# Substitutions in a nanobody against a plant RecQ-mediated genome instability protein 2

The surface covered here is mostly loop. One part is the tail at the target's C-terminal end, rich in phenylalanine and finishing in acidic residues. Beside it lies a glycine-containing loop from nearer the start of the chain, with a few hydrophobic residues close by. The target is RecQ-mediated genome instability protein 2 from Mesangiospermae, the main group of flowering plants, and the binder is a nanobody. Structures and outcomes alike are computed here; none of them is an experimental measurement.

Target sequence: MDYKLAALKLMSGQLKDVSTSKSGMTFGGILFQRAWIQGTLVAQTEQGRFYVDDGTGIVELQLSNEHLLRNWKIGMYVMTIGLLFMRTGEPPLIRVHKMVDLSGSPDREAMWYLEVIEAYKMFYDFSFEE

Starting nanobody sequence: QVQLVETGGGLVQAGGSLRLSCAASGNISGIIRMGWFRQAPGKQRELVAAINAIGLAAYADSVKGRFTISRDNTKGSVYLQMNSLKPEDTAVYYCAARVLLSSGRTTNYWGRGTQVTVSS

Predicted starting complex, target first:
Amino acid sequence: MDYKLAALKLMSGQLKDVSTSKSGMTFGGILFQRAWIQGTLVAQTEQGRFYVDDGTGIVELQLSNEHLLRNWKIGMYVMTIGLLFMRTGEPPLIRVHKMVDLSGSPDREAMWYLEVIEAYKMFYDFSFEE
Amino acid sequence: QVQLVETGGGLVQAGGSLRLSCAASGNISGIIRMGWFRQAPGKQRELVAAINAIGLAAYADSVKGRFTISRDNTKGSVYLQMNSLKPEDTAVYYCAARVLLSSGRTTNYWGRGTQVTVSS
């Protein structure tokens, strides 16, 4: 359809729990299309795609020509939101809609894991277990 | 403190419909999800449906396509529309609310339950 569904805040390691089918992707039963991932740019492919590492896994970023006009460098800590594509035998791919350099905000990296836990607790968990 | 009161239970013929309501009162601002559980005699209590604060819902496989959970965000009320009822849906239905406390911990509140009986 379109990209109006909210992006899920996830750690890359949680992506292994995404279920895919002809009906779409789900995480914890939640239908979604976009992921919000934050991590460090650790490598660039020969085609100019970046790998981002959040300490729990690797995601590949596909940037638009408009995003490529920005001066992205290995070592930057970034926020990225975009369409998630799960791939067999390769890292998950995000086709980037929004990308922000957070390198000047070291507290954001330290807090990200807690933000993902909070999002899961508030919105992605349907259980009532203590 | 949250108090939950279920209404809408009763006796209905197989194939019929019922709508359960759960009214929440007290400090409802901390509710992060609400749901319905049911317990038939001699069986364990099971989750029937749950709905989170942004309106996403999850259902037990046995009720998918027949039951619909909904929530009134302004009142803290939750509803369960039960269609195409079967005798095996006979149970006491309990409303539940999970609350995020100021400490960062969560806790559950339960209603007293309402009986649903589906005759053949």
């Amino acid at each position: 359809m379109d990209y109006k569904l909210a992006a899920l805040k996830l750690m890359s390691g949680q992506l292994k729990d995404v279920s895919t089918s002809k009906s779409g992707m789900t995480f914890g039963g939640i239908l979604f299309q976009r992921a919000w991932i934050q991590g460090t740019l650790v490598a660039q492919t020969e085609q100019g795609r970046f790998y981002v590492d959040d300490g729990t896994g690797i995601v590949e970023l596909q940037l638009s020509n408009e995003h490529l006009l920005r001066n992205w460098k290995i070592g930057m800590y970034v926020m990225t939101i975009g369409l998630l594509f799960m791939r067999t035998g390769e890292p998950p791919l995000i086709r980037v809609h929004k990308m922000v350099d957070l390198s000047g905000s070291p507290d954001r990296e330290a807090m990200w894991y807690l933000e993902v836990i909070e999002a899961y607790k508030m919105f992605y968990d349907f259980s009532f277990e203590e | 403190q949250v108090q939950l009161v279920e209404t809408g239970g009763g006796l209905v013929q197989a194939g019929g419909s019922l709508r359960l309501s759960c009214a929440a009162s007290g400090n409802i601002s901390g509710i992060i999800r609400m749901g319905w559980f049911r317990q038939a005699p001699g069986k364990q209590r099971e989750l029937v449906a749950a709905i989170n604060a942004i309106g996403l819902a999850a259902y037990a496989d046995s009720v998918k396509g027949r039951f619909t959970i909904s929530r009134d965000n302004t009142k803290g009320s939750v509803y369960l529309q039960m269609n195409s009822l079967k005798p095996e849906d006979t149970a006491v239905y309990y409303c539940a609310a999970r609350v995020l406390l100021s400490s960062g911990r969560t806790t559950n509140y339960w209603g007293r339950g309402t009986q649903v009986t589906v005759s053949s």

Numbering runs sequentially along each chain, so the nanobody numbers are not Kabat or IMGT numbers.

In the starting model, the binder's CDR1 and CDR3 work mainly on the target's tail, from Phe123 to Glu130. Arg33, Arg98 and Asn108 form hydrogen bonds there, while the binder's Phe37, Leu47 and Ala96 lie against the target's Phe128. CDR2 covers Phe123 and Phe126 and reaches across to Ile30 in the glycine loop. Each step below makes one substitution in the best design so far.

## 1. Arg33 to Ser

Note re Arg33 to Ser: it is predicted to weaken affinity for the target. The best design so far stays as it is.

Arg33 is in CDR1. Its side chain hydrogen-bonds to the backbone of the target's Lys121, Asp125 and Ser127, and lies along Asp125, Phe126 and Phe128. With Ser33 the model cannot settle on a reliable arrangement, so no replacement contacts can be read. Serine is polar but short and uncharged, and probably cannot reach what the long arginine reaches.

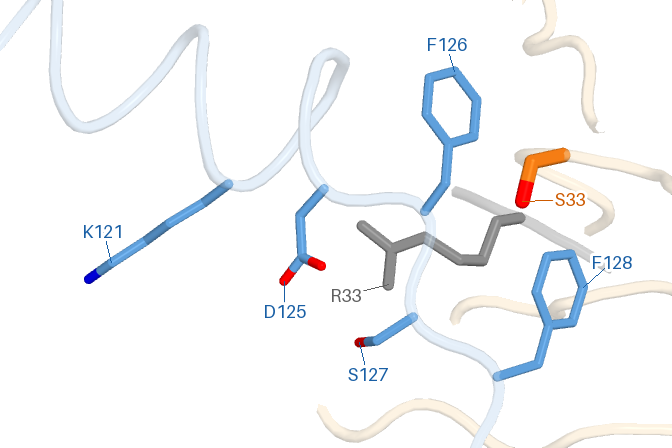
Close-up of Arg33 to Ser, with the old side chain in gray, the new one in orange and the target's Lys121, Asp125, Phe126, Ser127 and Phe128 in blue. Each close-up shows one of several predicted models, with close polar atoms joined by dashes; a bond that most other predictions lack is treated as absent in the text.

## 2. Met34 to Ile

With the best design so far as the baseline, Met34 to Ile is predicted to keep affinity about level. The substitution is not carried forward.

Met34, also in CDR1, only grazes the target's Phe128, and Ile34 does the same. Small shifts appear elsewhere: the binder's Leu56 gains contact with Tyr124, while Ile32 loses Met122 and Arg33 loses its hydrogen bond to the backbone of Lys121. Swapping one hydrophobic side chain for another at the margin of the interface plausibly changes little.

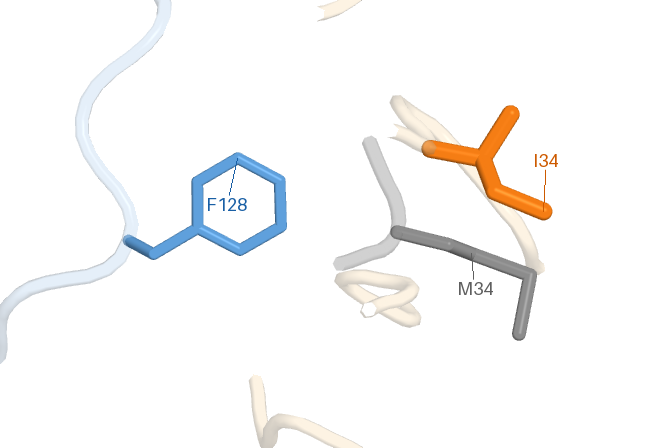
Close-up of Met34 to Ile beside the target's Phe128.

## 3. Ala50 to Trp

If Ala50 to Trp is engineered into this binder, the target is expected to find it a looser partner. Ala50 stays in the best design so far.

Ala50 is at the start of CDR2, with its small side chain against the target's Phe126. The model gives Trp50 no dependable placement. Tryptophan is aromatic, which might seem to suit a phenylalanine-rich surface, but it is also far larger than alanine, and the likely problem is a lack of room.

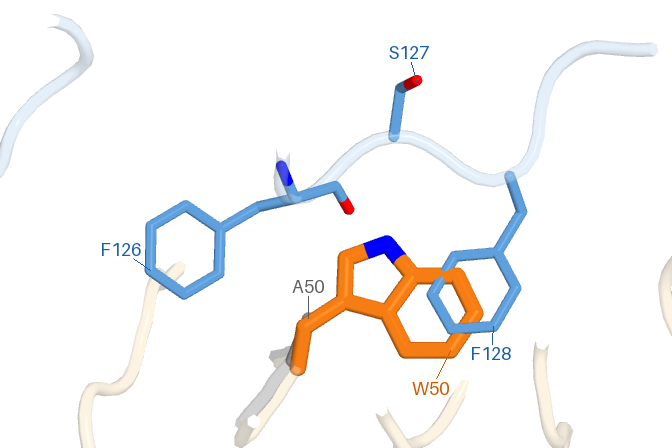
Close-up of Ala50 to Trp, the variant laid onto the earlier design's pose, with the target's Phe126, Ser127 and Phe128.

## 4. Arg98 to Glu

QC pass, substitution Arg98 to Glu, predicted affinity flag: DOWN. The best design so far is unchanged.

Arg98 belongs to CDR3. It lies over the target's Phe128, and its side chain hydrogen-bonds to the backbone of Phe128 and Glu129. Glu98 has no trustworthy position in the model. The substitution turns a positive charge into a negative one close to the target's own Glu129 and Glu130, so charge repulsion is a reasonable inference.

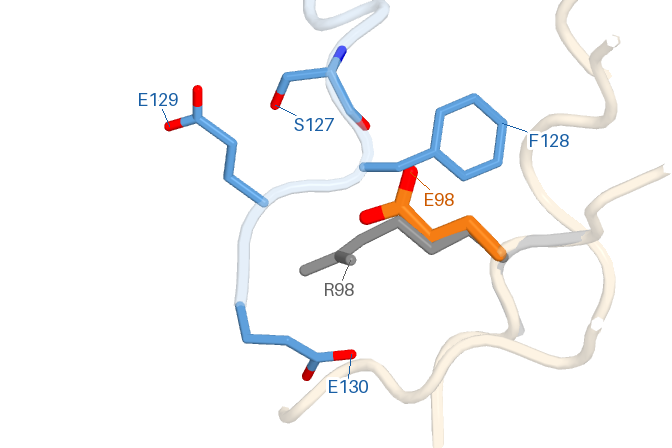
Close-up of Arg98 to Glu, the variant laid onto the earlier design's pose, with the target's Ser127, Phe128, Glu129 and Glu130.

## 5. Asn52 to Lys

Note re Asn52 to Lys: it is predicted to weaken affinity for the target. Asn52 is kept.

Asn52 sits in CDR2, where its side chain hydrogen-bonds to the backbone of the target's Phe123 and also touches Phe126. The model leaves the contacts of Lys52 unresolved. Lysine can still form hydrogen bonds, so polarity alone does not seem to be enough; its greater length and its charge probably fit poorly where the compact asparagine sits.

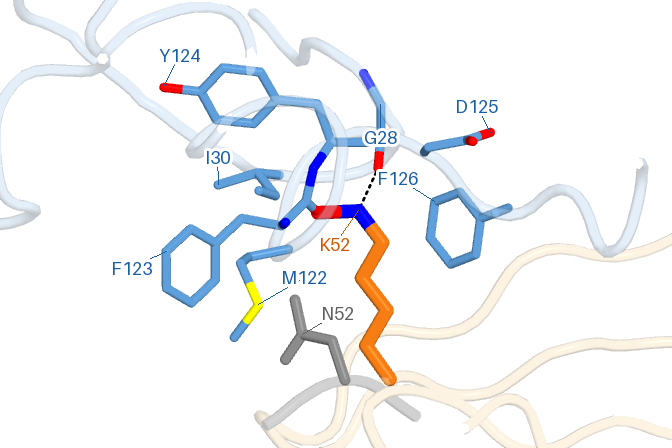
Close-up of Asn52 to Lys with the target's Gly28, Ile30, Met122, Phe123, Tyr124, Asp125 and Phe126.

## 6. Gly35 to Ile

Measured against the best design so far, Gly35 to Ile is predicted to lower affinity for the target. Gly35 remains.

Gly35 follows Met34 in the chain and has only a marginal contact with the target's Phe128. Ile35 cannot be placed with any certainty. Glycine has no side chain beyond a hydrogen, so even a medium-sized branched residue adds considerable bulk, which this position probably cannot absorb.

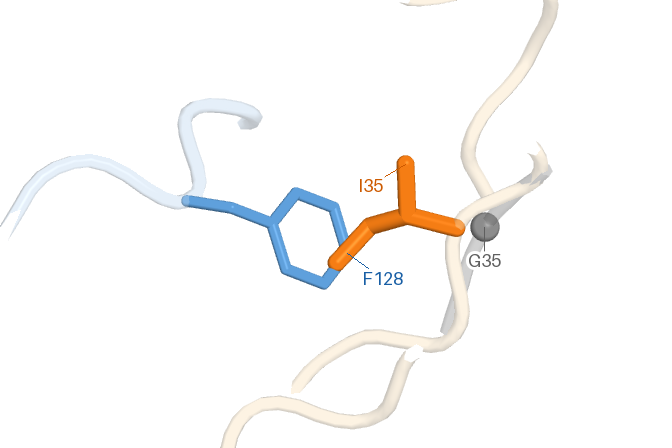
Close-up of Gly35 to Ile, the variant laid onto the earlier design's pose, with the target's Phe128.

## 7. Ile32 to Asp

If Ile32 to Asp is engineered into this binder, the target is expected to find it a tighter partner. This design becomes the best so far, and Asp32 is carried forward.

Ile32, in CDR1, rests against the target's Met122. Asp32 gives up that hydrophobic contact and makes no steady one of its own. Elsewhere, Leu56 reaches Tyr124, Tyr59 forms a backbone-to-backbone hydrogen bond with Gly29, and Lys64 hydrogen-bonds to Thr26. Against that, Leu47 loses Phe128, Leu56 loses Ile30, and Arg98 loses its hydrogen bond to the backbone of Phe128. With gains and losses both present and nothing direct from Asp32, the contacts do not explain the improvement.

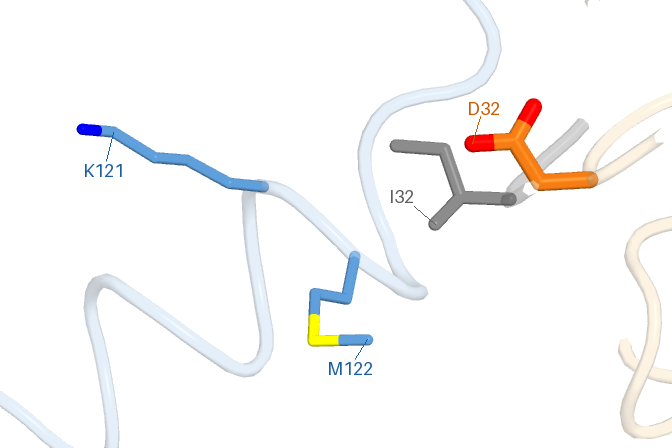
Close-up of Ile32 to Asp with the target's Lys121 and Met122.

## 8. Ala50 to Leu

QC pass, substitution Ala50 to Leu, predicted affinity flag: DOWN, and by a wide margin. The best design so far keeps Ala50.

Ala50 still lies against the target's Phe126. Leu50, like Trp50 before it, has no reliable place in the model. Leucine is smaller than tryptophan and not aromatic, so what the two share is being much larger than alanine. That again points to limited space.

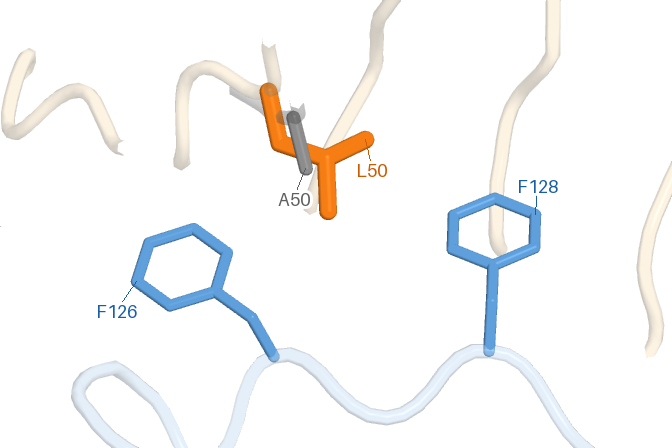
Close-up of Ala50 to Leu with the target's Phe126 and Phe128.

## 9. Met34 to Asp

Note re Met34 to Asp: it is predicted to leave affinity for the target about as it is. Met34 stays.

The old side chain makes only slight contact with the target's Phe128, and so does the new one. Asp34 replaces a hydrophobic group with a charged one, a much sharper change than isoleucine, yet the prediction hardly moves. The likeliest reading is that this side chain contributes little to binding.

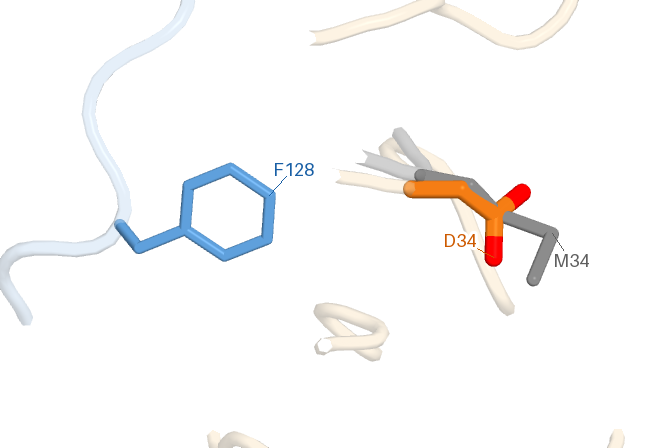
Close-up of Met34 to Asp beside the target's Phe128.

## 10. Arg33 to Lys

With the best design so far as the baseline, Arg33 to Lys is predicted to keep affinity roughly where it is. Arg33 is retained.

Lys33 preserves much of the arginine's role. Its side chain hydrogen-bonds to the backbone of the target's Asp125 and Ser127 and lies against Phe126 and Phe128. It loses the hydrogen bond to the backbone of Lys121 and the contact along Asp125. Away from the substitution, the backbone of the binder's Lys64 gains a hydrogen bond to Ser23. A long, positively charged side chain seems to be what matters here, which also fits the poor showing of serine.

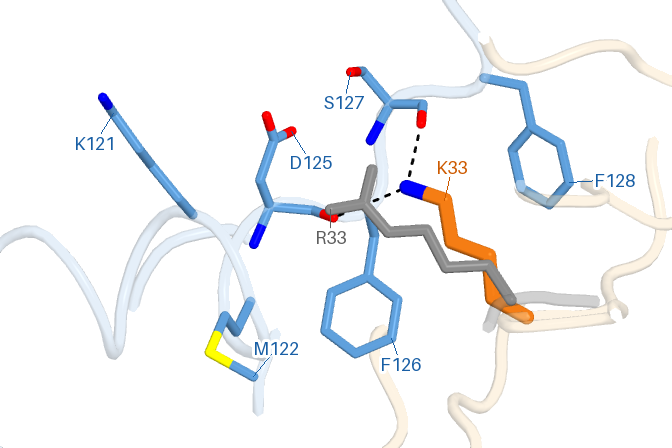
Close-up of Arg33 to Lys with the target's Lys121, Met122, Asp125, Phe126, Ser127 and Phe128.

## 11. Ala58 to Tyr

If Ala58 to Tyr is engineered into this binder, the target is expected to find it a much tighter partner. Tyr58 joins Asp32 in the new best design so far.

Ala58, toward the end of CDR2, touches the target's Gly29, Ile30 and Phe126. Tyr58 lies against Gly28, Gly29 and Phe126. Leu47 also regains Phe128 and Leu56 regains Ile30, while Arg33 loses its hydrogen bond to the backbone of Lys121 and its contact with Phe126. A broad aromatic ring probably suits this spot, where one neighbor is a phenylalanine and the others are glycines with no side chains in the way.

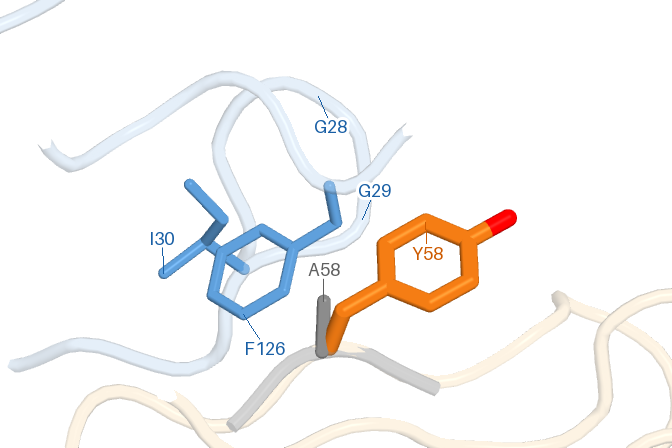
Close-up of Ala58 to Tyr with the target's Gly28, Gly29, Ile30 and Phe126.

## 12. Arg98 to Lys

QC pass, substitution Arg98 to Lys, predicted affinity flag: UP. Lys98 is carried forward in the new best design so far.

Just before this step, Arg98 lies against the target's Phe128 without a hydrogen bond. Lys98 keeps that contact and adds a side-chain hydrogen bond to the backbone of Glu129. Arg33 also recovers its contact with Phe126. Lysine keeps the positive charge near the acidic end of the tail, and the added hydrogen bond is a plausible source of the gain.

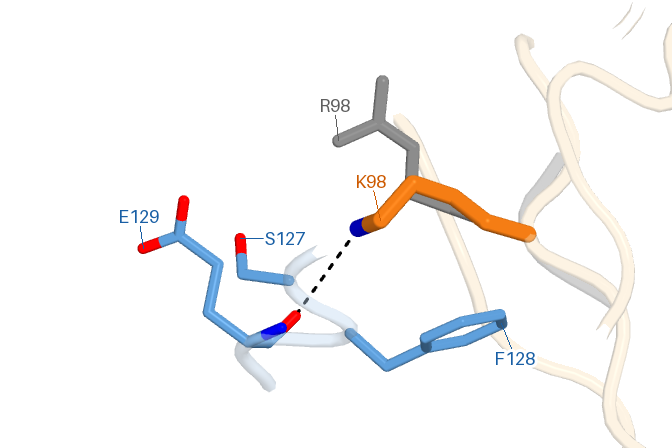
Close-up of Arg98 to Lys with the target's Ser127, Phe128 and Glu129.

## 13. Tyr58 to Asp

Note re Tyr58 to Asp: it is predicted to weaken affinity for the target severely. Tyr58 stays.

Tyr58 covers the target's Gly28, Gly29 and Phe126. The model finds no convincing position for Asp58. Aspartate is small, charged and without a ring, so it is probably a poor replacement for an aromatic surface lying against a phenylalanine.

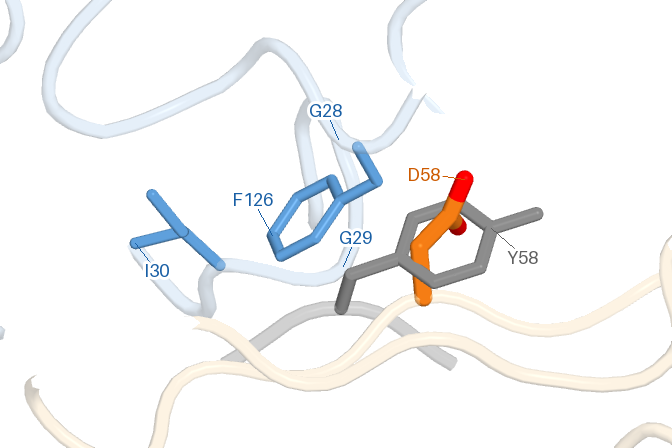
Close-up of Tyr58 to Asp with the target's Gly28, Gly29, Ile30 and Phe126.

## 14. Met34 to Trp

With the best design so far as the baseline, Met34 to Trp is predicted to hold affinity about steady. Met34 is kept.

Trp34 has the same fleeting contact with the target's Phe128 as Met34. Even a large aromatic side chain gains no real hold there, which suggests that position 34 is too peripheral for its chemistry to matter much.

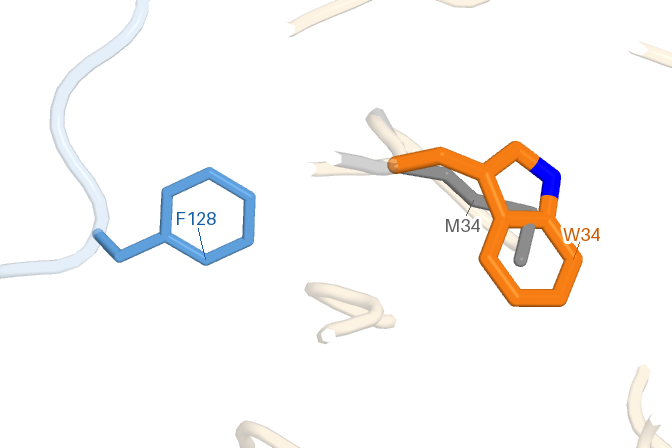
Close-up of Met34 to Trp beside the target's Phe128.

## 15. Asn52 to Ile

If Asn52 to Ile is engineered into this binder, the target is expected to find it a far looser partner. Asn52 remains in the best design so far.

Asn52 still pairs a side-chain hydrogen bond to the backbone of Phe123 with contact on Phe126. Ile52 cannot be positioned with confidence. Its hydrocarbon side chain cannot form that hydrogen bond, which is a likely part of the loss.

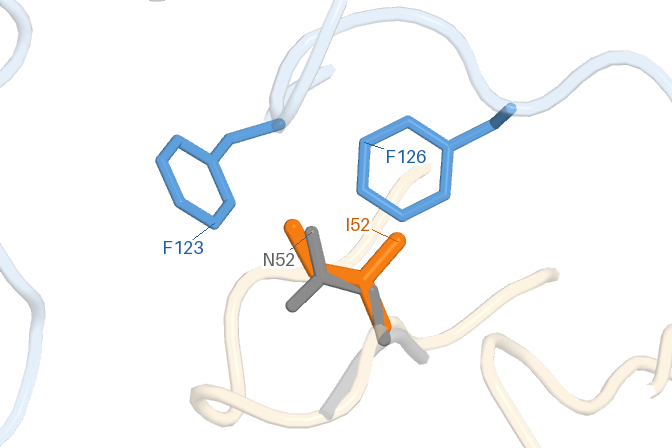
Close-up of Asn52 to Ile, the variant laid onto the earlier design's pose, with the target's Phe123 and Phe126.

## 16. Gly35 to Arg

QC pass, substitution Gly35 to Arg, predicted affinity flag: DOWN, again by a wide margin. Gly35 is kept.

Gly35 has only its slight contact with the target's Phe128, and Arg35 gets no dependable placement. A positive charge helps at other positions facing this tail, but here it comes with a long side chain where there was none. As with isoleucine, added bulk is the probable fault.

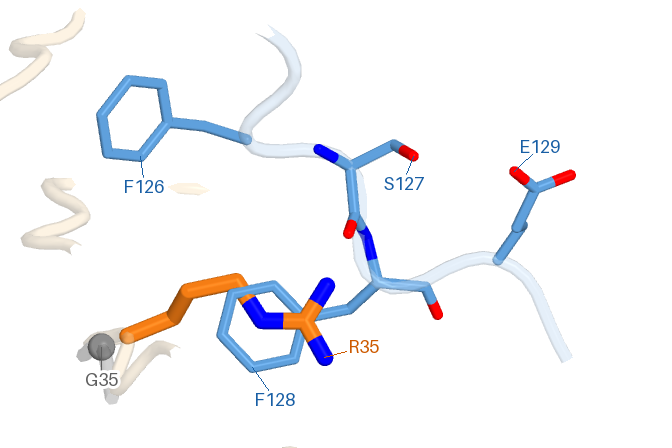
Close-up of Gly35 to Arg, the variant laid onto the earlier design's pose, with the target's Phe126, Ser127, Phe128 and Glu129.

## 17. Ala57 to Leu

Note re Ala57 to Leu: it is predicted to leave affinity for the target about as it is. Ala57 stays.

Ala57, in CDR2, forms a backbone-to-backbone hydrogen bond with the target's Leu31, and Leu57 retains it. The new side chain also reaches Tyr3, and Leu47 and Leu56 both gain contact with Phe126, but Tyr59 loses its contact with Leu31. The extra hydrophobic contact may simply be offset by that loss.

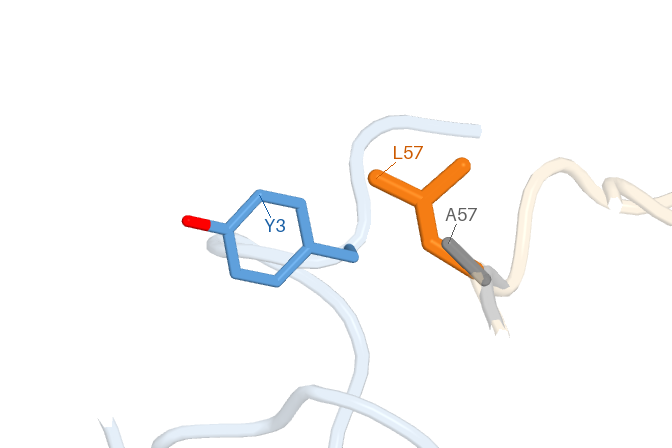
Close-up of Ala57 to Leu with the target's Tyr3.

## The overall best design

The overall best is the design from step 12: the starting nanobody with Ile32 to Asp, Ala58 to Tyr and Arg98 to Lys. It is predicted to bind far better than the start, and the model places its interface with confidence.

Final nanobody sequence: QVQLVETGGGLVQAGGSLRLSCAASGNISGIDRMGWFRQAPGKQRELVAAINAIGLAYYADSVKGRFTISRDNTKGSVYLQMNSLKPEDTAVYYCAAKVLLSSGRTTNYWGRGTQVTVSS

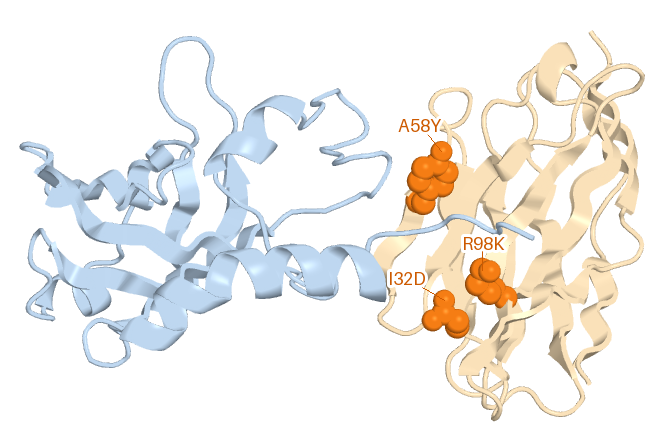
The whole final complex, with the target in pale blue, the binder in pale orange and the side chains that differ from the start as orange spheres.

## What this target wants from a binder

The predictions favor a binder that grips the backbone of the target's tail with polar side chains while covering its phenylalanines. At position 33 they favor a long, positive side chain: arginine and lysine perform about equally, and serine does worse. Position 98 also wants a positive charge, with lysine ahead of arginine and glutamate disfavored beside the acidic tail.

In CDR2, position 58 favors tyrosine against Phe126 and the glycine loop. Alanine is much weaker there, and aspartate is a severe step down from tyrosine. Position 52 favors asparagine, since neither a longer charged residue nor a purely hydrophobic one replaces it. Position 57 accepts alanine or leucine, perhaps because its backbone makes the lasting hydrogen bond.

Bulk is the main thing to avoid at positions 50 and 35, where alanine and glycine respectively outperform every larger residue tried. Position 34 tolerates very different side chains and offers little to gain. Aspartate is favored over isoleucine at position 32, but the reason remains unclear, so that preference is less safe to generalize. Phe37, Leu47, Ala96 and Asn108 all contact Phe128 in the final model; none of them is varied here, so keeping them is the cautious choice.